The target is Cytochrome C from Campylobacterota.

Target sequence: MKRTLLAFITLAALTSSLYAYSQEDRIKDMRTMADALAEVQKGILYNNKKLVHDGIENLKKASKNIEITPKSDMDYSATFAKSQAVNIFRYANKVNLSMDEGKKHSALTNYTKVMNQCISCHNKIRKWNQ

Starting antibody Fv, with each chain numbered sequentially: VH: QVQLQESGPGLVKPSETLSLTCTVSGFNMNNYLLHWVRQAPGKGLEWLGVILTGGFAEYNTPFTSRLTISVDTSKNQFSLKLSSVTAADTAVYYCARSGEEDVFHWGQGTLVTVSS VL: EIVLTQSPDFQSVTPKEKVTITCRASQSVGTNLHWYQQKPDQSPKLLIKHATTLASGIPSRFSGSGSGTDFTLTINSLEAEDAATYYCQQTYSWPITFGQGTKLEIK

Co-folded model of the target and the binder:
């Protein structure tokens, strides 16, 4: 009984540690988002609805996982992070709908809005324009 | 044919939870924004909130503590729960979707009366 | 929050006359401003999307103009069936907001 209880406690603690969102996890998710954006771009250029939908799905999954811990020199909060993810979802959905309706110029416009959202977040948290 | 239909109890007692379901057909919910709007008798339209499939919900500021919007894509449904209701919550409740052009496609509306 | 203010609140109009309804936004909404018609016991019906574009199936006597903060819905040669309440809606930012409404009656 004590060994079984200790094993459950140890496994639960290890499991919690494995699911903690780290800086490495954030970097991986940002790379996944970049790869998804490249897939979406390719799908738009080739008029490939499936490639666009797959890329959008991957983008949305990765953007939902993003967690950025504020530092004293960053203008970033949990509320801001959620707002950015919501806007990415809005514009990503419009890319899918535009492609489904054969409106490739609208798909590109909304793709650009997704990219603008990513850049706006990077400018705040990375201070790329300093 | 795109259709949205509200359903739920037409009468709710004060302090209880108002619960409504919107059943949709003719479109894939996954790419649309799904909204709730209400209209008190003789009054204007008031946006309550929105859910994006994939788990994000946003609520109008007065409702952030009382409102929950959820989606069940397997049933083609999204739902509203509004807790701690008062007579001021008496209204016609509309579900709606918005897509690429941001304009709303509306349900038929259902009257909910909050009364003892 | 972007407040939409319509004018007038109410208007009684003779058939075949021109009706003008305005909507003013407290800050710019670009062209993300839409117009709806609502008759008693009915859902809102889309008239004009994106400030100026007539929705499918809407009579050409309806038109919209404006951008930024000042918008106008015009009904040229009013018909009896146009008696309704009219709402502007902005979808530029959340929360989504509506004007307070303009009720048109036929004399």
């Amino acid at each position: 009984m004590k060994r079984t209880l200790l094993a459950f406690i140890t496994l639960a603690a290890l499991t919690s540690s494995l699911y903690a969102y780290s800086q490495e996890d954030r970097i991986k998710d940002m790379r996944t988002m970049a790869d998804a954006l490249a897939e979406v771009q390719k799908g738009i250029l080739y008029n490939n609805k499936k490639l666009v939908h797959d890329g959008i799905e991957n983008l949305k999954k990765a953007s939902k996982n993003i967690e950025i811990t504020p530092k004293s020199d960053m203008d970033y909060s949990a509320t801001f992070a959620k707002s950015q993810a919501v806007n990415i979802f809005r514009y990503a959905n419009k890319v899918n709908l535009s492609m489904d309706e054969g409106k490739k110029h609208s798909a590109l416009t909304n793709y650009t809005k997704v990219m603008n959202q990513c850049i706006s977040c990077h400018n705040k948290i990375r201070k790329w324009n300093q | 044919q795109v259709q949205l239909q509200e359903s739920g109890p037409g009468l709710v007692k004060p302090s209880e939870t108002l619960s409504l379901t919107c059943t949709v057909s003719g479109f894939n919910m996954n790419n649309y924004l799904l909204h709730w709007v209400r209209q008190a008798p003789g009054k204007g339209l008031e946006w309550l909130g929105v859910i994006l499939t994939g788990g994000f919900a946003e609520y109008n500021t007065p409702f952030t503590s009382r409102l929950t919007i959820s989606v069940d894509t397997s049933k083609n449904q999204f739902s509203l729960k509004l807790s701690s209701v008062t007579a001021a919550d008496t209204a016609v409740y509309y579900c709606a979707r918005s897509g690429e052009e941001d304009v709303f496609h509306w349900g038929q509306g259902t009257l909910v009366t909050v009364s003892s | 929050e972007i407040v939409l203010t319509q004018s007038p609140d109410f208007q009684s109009v003779t058939p075949k006359e021109k009706v003008t309804i305005t909507c003013r936004a407290s800050q710019s909404v670009g062209t993300n401003l839409h117009w709806y018609q609502q008759k008693p016991d009915q859902s809102p019906k889309l008239l004009i999307k994106h400030a100026t574009t007539l929705a499918s199936g809407i009579p050409s006597r309806f038109s919209g103009s404006g951008s930024g903060t000042d918008f106008t819905l015009t009904i040229n040669s009013l018909e009896a069936e146009d008696a309704a309440t009219y709402y502007c809606q902005q979808t530029y930012s959340w929360p989504i907001t509506f004007g307070q409404g303009t009720k048109l009656e036929i004399k």

All structures and changes in binding described here are computer predictions, not laboratory measurements.

## Mutant 1

What happens on changing heavy-chain glycine 99 to leucine, in CDR-H3?

Predicted binding is far weaker than for the starting design. Gly99 only grazes target Lys94 and Leu97, and with leucine the antibody cannot be placed reliably. The loop may need glycine's small size or flexibility.

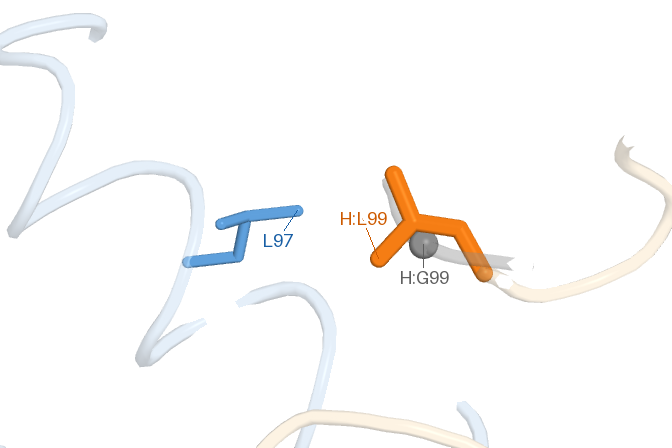
Heavy-chain glycine 99 to leucine near target Leu97, with the old residue gray, the new one orange and the target blue. The close-ups each come from a single predicted structure, whose polar contacts are dashed; the text goes by what most predictions agree on, which may be fewer bonds.

## Mutant 2

How does heavy-chain aspartate 102 to tryptophan, also in CDR-H3, fare?

Predicted affinity falls steeply. Asp102 forms a salt bridge with target Lys94, which bulky, neutral tryptophan cannot reproduce, and no dependable bound structure emerges.

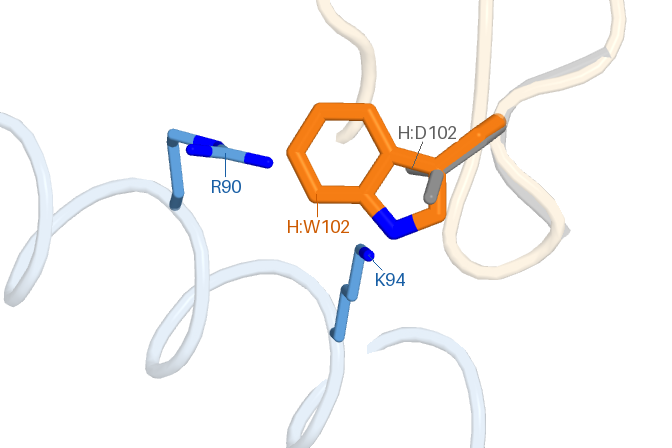
Heavy-chain aspartate 102 to tryptophan, overlaid on the earlier pose beside target Arg90 and Lys94.

## Mutant 3

What about heavy-chain phenylalanine 56 to leucine in CDR-H2, with glutamate 100 to leucine in CDR-H3?

The pair is predicted to boost binding greatly, and this mutant becomes the running best. Leu56 still rests against target Ala85, Val86 and Phe89, though no longer Lys64. Glu100 has a salt bridge to target Lys103 and a hydrogen bond to Ser106, but lies near the negative Glu101. Leu100 gives up those bonds, keeps target Leu97 and adds packing against Lys94. Heavy-chain Asn30 also gains a backbone hydrogen bond with target Lys60. Relief of charge repulsion may help, but neither substitution is tested alone.

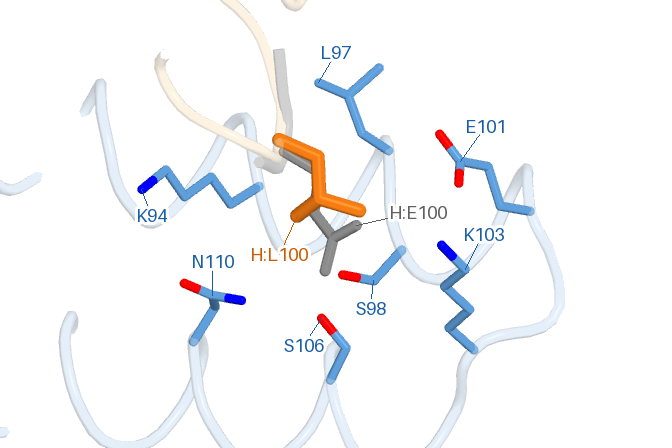
Heavy-chain glutamate 100 to leucine among target Lys94, Leu97, Glu101, Lys103 and Ser106.

## Mutant 4

What comes of heavy-chain leucine 52 to lysine in CDR-H2, with light-chain tryptophan 94 to methionine in CDR-L3?

By the model, this mutant is less likely to bind than the running best. Lys52 retains target Phe89 and adds a salt bridge to Glu67, but Met94 loses tryptophan's contact with target Val86 and hydrogen bond to Asn87. Heavy-chain Asn31 and Gly54 also lose contacts. These losses apparently outweigh the gains.

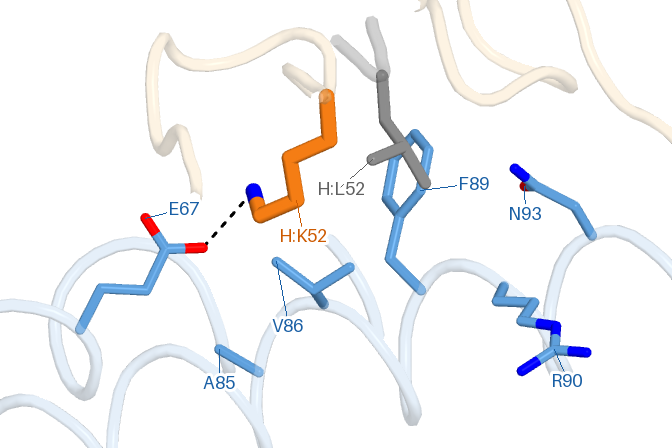
Heavy-chain leucine 52 to lysine near target Glu67 and Phe89.

## Mutant 5

Does heavy-chain threonine 53 to serine, in CDR-H2, make a difference?

Predicted binding is essentially unchanged, and threonine stays. Thr53 merely brushes target Phe89 and serine makes no lasting contact, so the missing methyl group probably contributes little.

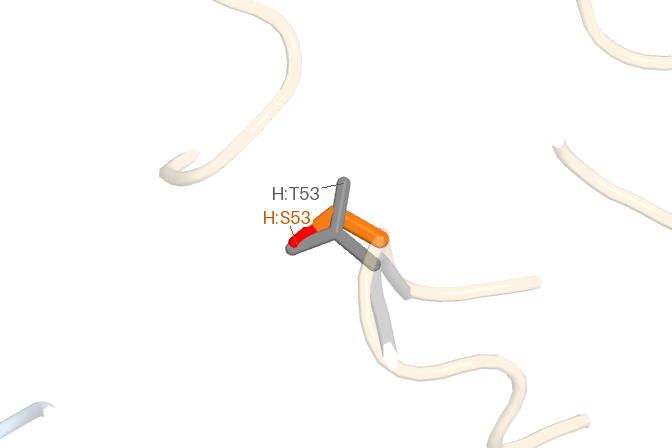
Heavy-chain threonine 53 to serine, with no target residue close enough to draw.

## Mutant 6

How do heavy-chain tyrosine 32 to isoleucine, in CDR-H1, and light-chain tryptophan 94 to valine act together?

They are predicted to destabilize the complex severely. Ile32 loses tyrosine's contact with target Leu97, while heavy-chain Asn30 and Asn31 lose hydrogen bonds to target Lys60 and Asn96. Val94 still reaches target Val86 and Asn87, so a loosened CDR-H1 is a plausible, unproven cause.

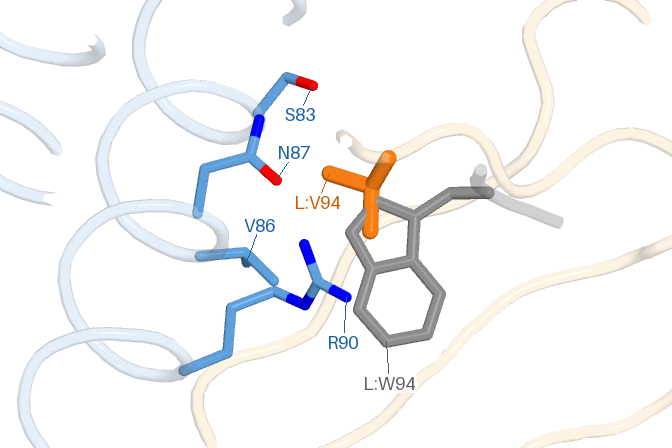
Light-chain tryptophan 94 to valine beside target Ser83, Val86, Asn87 and Arg90.

## Mutant 7

What does heavy-chain aspartate 102 to tyrosine do?

Predicted binding is much weaker. In the running best, Asp102 pairs with both target Arg90 and Lys94; with tyrosine, no convincing complex is modelled. A hydroxyl on a large ring seems a poor replacement for a compact negative charge.

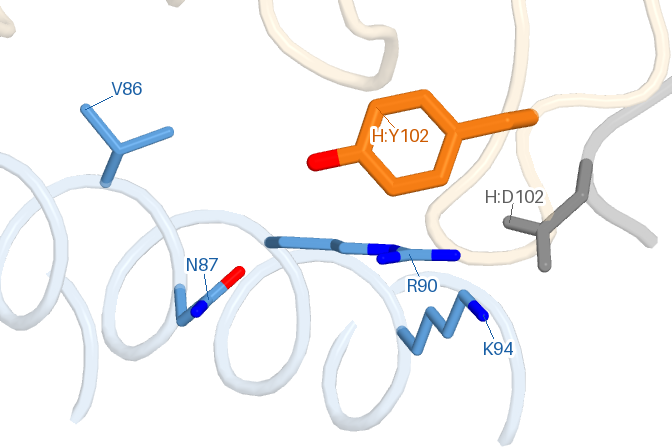
Heavy-chain aspartate 102 to tyrosine, overlaid on the earlier pose near target Arg90 and Lys94.

## Mutant 8

What follows from heavy-chain tyrosine 32 to glycine plus glycine 54 to isoleucine, in CDR-H2?

Predicted affinity falls sharply. Ile54 preserves the backbone hydrogen bond with target Lys64 and adds contact with Phe89, but Gly32 leaves target Leu97 and only skims Asn93. Losing the aromatic ring may be the cost, although the two effects cannot be separated.

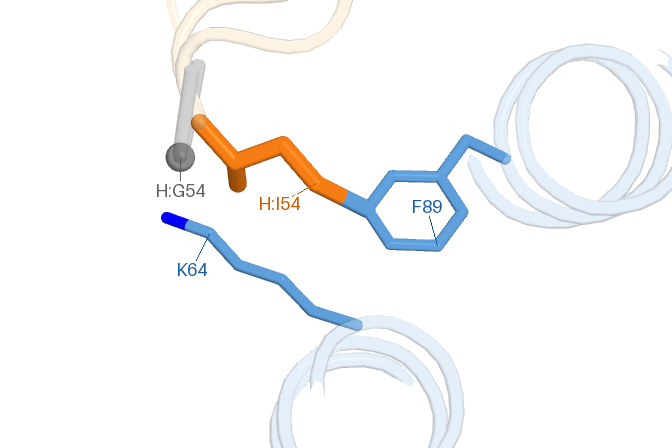
Heavy-chain glycine 54 to isoleucine beside target Lys64 and Phe89.

## Mutant 9

What if heavy-chain asparagine 30 to glycine, in CDR-H1, accompanies glycine 99 to leucine?

The model finds this mutant far less likely to bind. Asn30 has a backbone hydrogen bond with target Lys60, but the mutant's placement is too uncertain to assign contacts. Leu99 alone behaves similarly in the starting design, so it may suffice here.

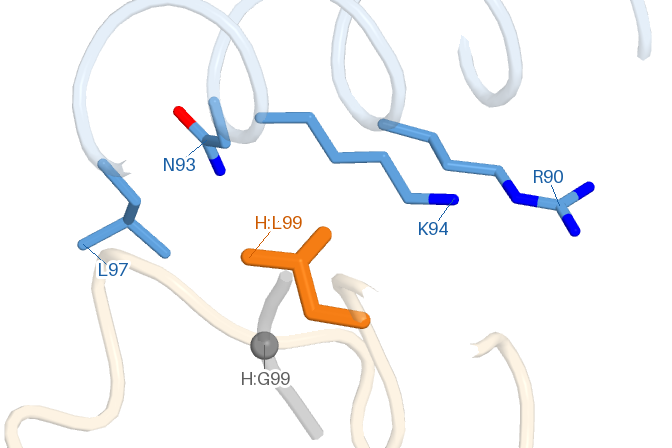
Heavy-chain glycine 99 to leucine near target Arg90, Asn93, Lys94 and Leu97.

## Mutant 10

How does heavy-chain leucine 56 to tryptophan compare?

Predicted affinity holds about level, so leucine remains. The larger ring additionally reaches target Lys64, Glu67 and Lys82. Meanwhile, target Arg90 gains contact with light-chain Trp94 but loses interactions with heavy-chain Leu33 and Asp102 and light-chain Thr91. Gains and losses may cancel.

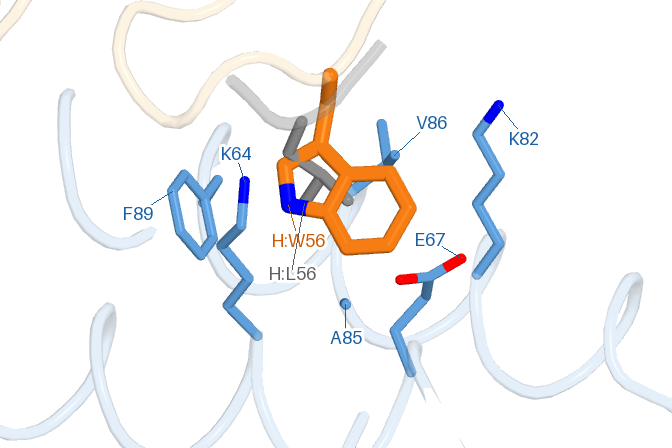
Heavy-chain leucine 56 to tryptophan among target Lys64, Glu67, Lys82, Ala85, Val86 and Phe89.

## Mutant 11

What results from heavy-chain tyrosine 32 to phenylalanine with leucine 100 to glutamine?

Together they are predicted to diminish binding. Phe32 still lies against target Leu97, whereas Gln100 trades packing against target Lys94 and Leu97 for hydrogen bonds to Ser98 and Ser106. Such bonds compete with water and may not repay the lost nonpolar contact, though tyrosine's hydroxyl could also matter.

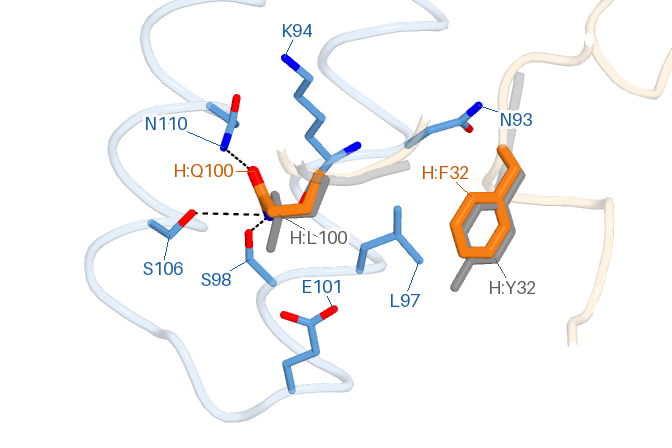
Heavy-chain tyrosine 32 to phenylalanine and leucine 100 to glutamine near target Lys94, Leu97, Ser98 and Ser106.

## Mutant 12

How about heavy-chain glycine 99 to valine with aspartate 102 to threonine?

Predicted binding is far weaker. Neither new residue holds a contact, so the salt bridges to target Arg90 and Lys94 disappear. The antibody shifts, and CDR-H1 loses packing against target Arg90 and Leu97. Either substitution could be responsible.

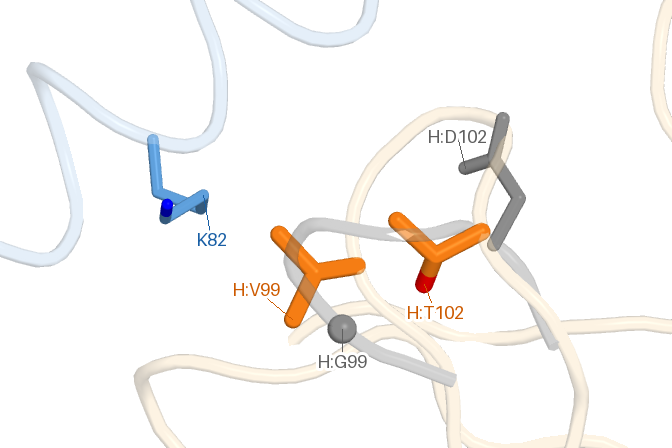
Heavy-chain glycine 99 to valine and aspartate 102 to threonine, with target Lys82 and the old antibody overlaid on the new pose.

## Mutant 13

What is the effect of heavy-chain leucine 52 to alanine?

Predicted affinity rises, and Ala52 joins the running best. Alanine touches target Phe89 as leucine does, while heavy-chain Asn31 loses packing against target Asn96. The contacts do not explain the gain.

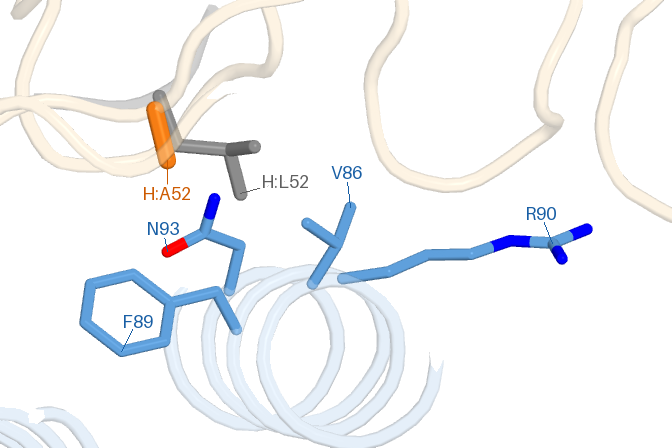
Heavy-chain leucine 52 to alanine near target Val86, Phe89, Arg90 and Asn93.

## Mutant 14

Where do heavy-chain glycine 54 to tyrosine and glutamate 58 to leucine, both in CDR-H2, lead?

They are predicted to stabilize the complex, and both are carried forward. In place of glycine's backbone hydrogen bond to target Lys64, Tyr54 hydrogen-bonds to target Glu57 and lies against Lys60, Lys61, Lys64 and Phe89. Leu58 settles against target Lys82 and Ser83, which glutamate hardly reaches. Both may benefit from lysine's long hydrocarbon stem as a packing surface.

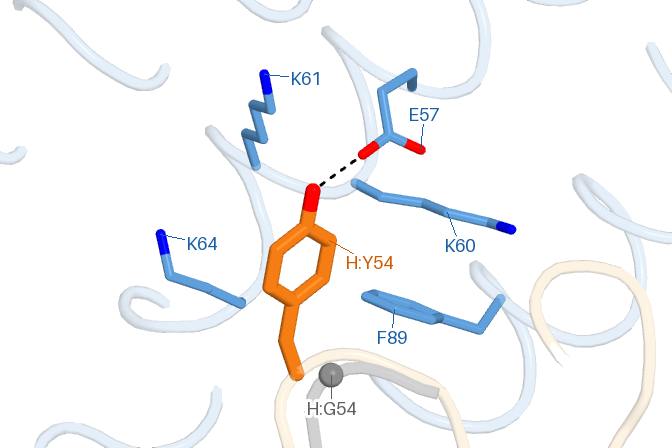
Heavy-chain glycine 54 to tyrosine among target Glu57, Lys60, Lys61, Lys64 and Phe89.

## Mutant 15

What happens with heavy-chain leucine 58 to serine and aspartate 102 to glutamine?

Predicted binding is weaker, and neither is kept. Ser58 still meets target Lys82 and Ser83. Gln102 touches target Arg90 and hydrogen-bonds to Lys94, but forms neither salt bridge. The lost charge is a likely cause, though serine may contribute.

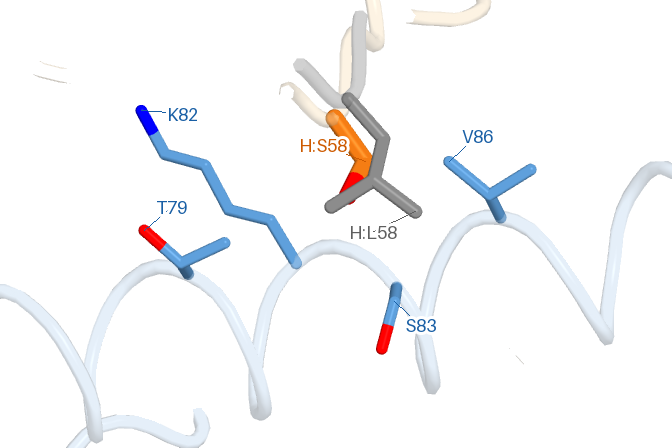
Heavy-chain leucine 58 to serine near target Thr79, Lys82, Ser83 and Val86.

## The overall best

Mutant 14 ranks highest, with far stronger predicted binding than the start. Its new residues are heavy-chain Ala52, Tyr54, Leu56, Leu58 and Leu100.

Its sequence: VH: QVQLQESGPGLVKPSETLSLTCTVSGFNMNNYLLHWVRQAPGKGLEWLGVIATYGLALYNTPFTSRLTISVDTSKNQFSLKLSSVTAADTAVYYCARSGLEDVFHWGQGTLVTVSS VL: EIVLTQSPDFQSVTPKEKVTITCRASQSVGTNLHWYQQKPDQSPKLLIKHATTLASGIPSRFSGSGSGTDFTLTINSLEAEDAATYYCQQTYSWPITFGQGTKLEIK

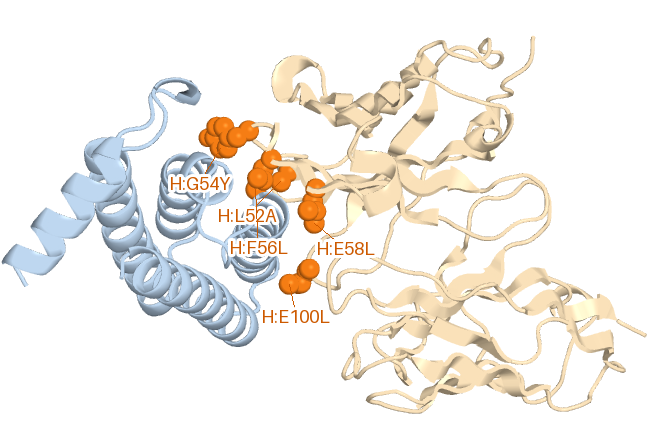
The final complex, with the target pale blue, the antibody pale orange and side chains that differ from the start as orange spheres.

What does this target want from a binder?

The predictions favor a compact negative charge, heavy-chain Asp102, facing target Arg90 and Lys94, with largely nonpolar packing along the surrounding helices. Heavy-chain Tyr32 and Leu100 cover target Leu97, and light-chain Trp94 meets target Val86 and Asn87. In CDR-H2, they favor small Ala52 and hydrophobic Leu56 against target Phe89, plus aromatic Tyr54 and aliphatic Leu58, supported only as a pair, against the target's lysines.

They argue against enlarging heavy-chain Gly99 or replacing Asp102. Less certainly, because those substitutions come in pairs, they disfavor removing the rings of heavy-chain Tyr32 and light-chain Trp94, or placing an acidic or polar residue at heavy-chain position 100, near target Glu101.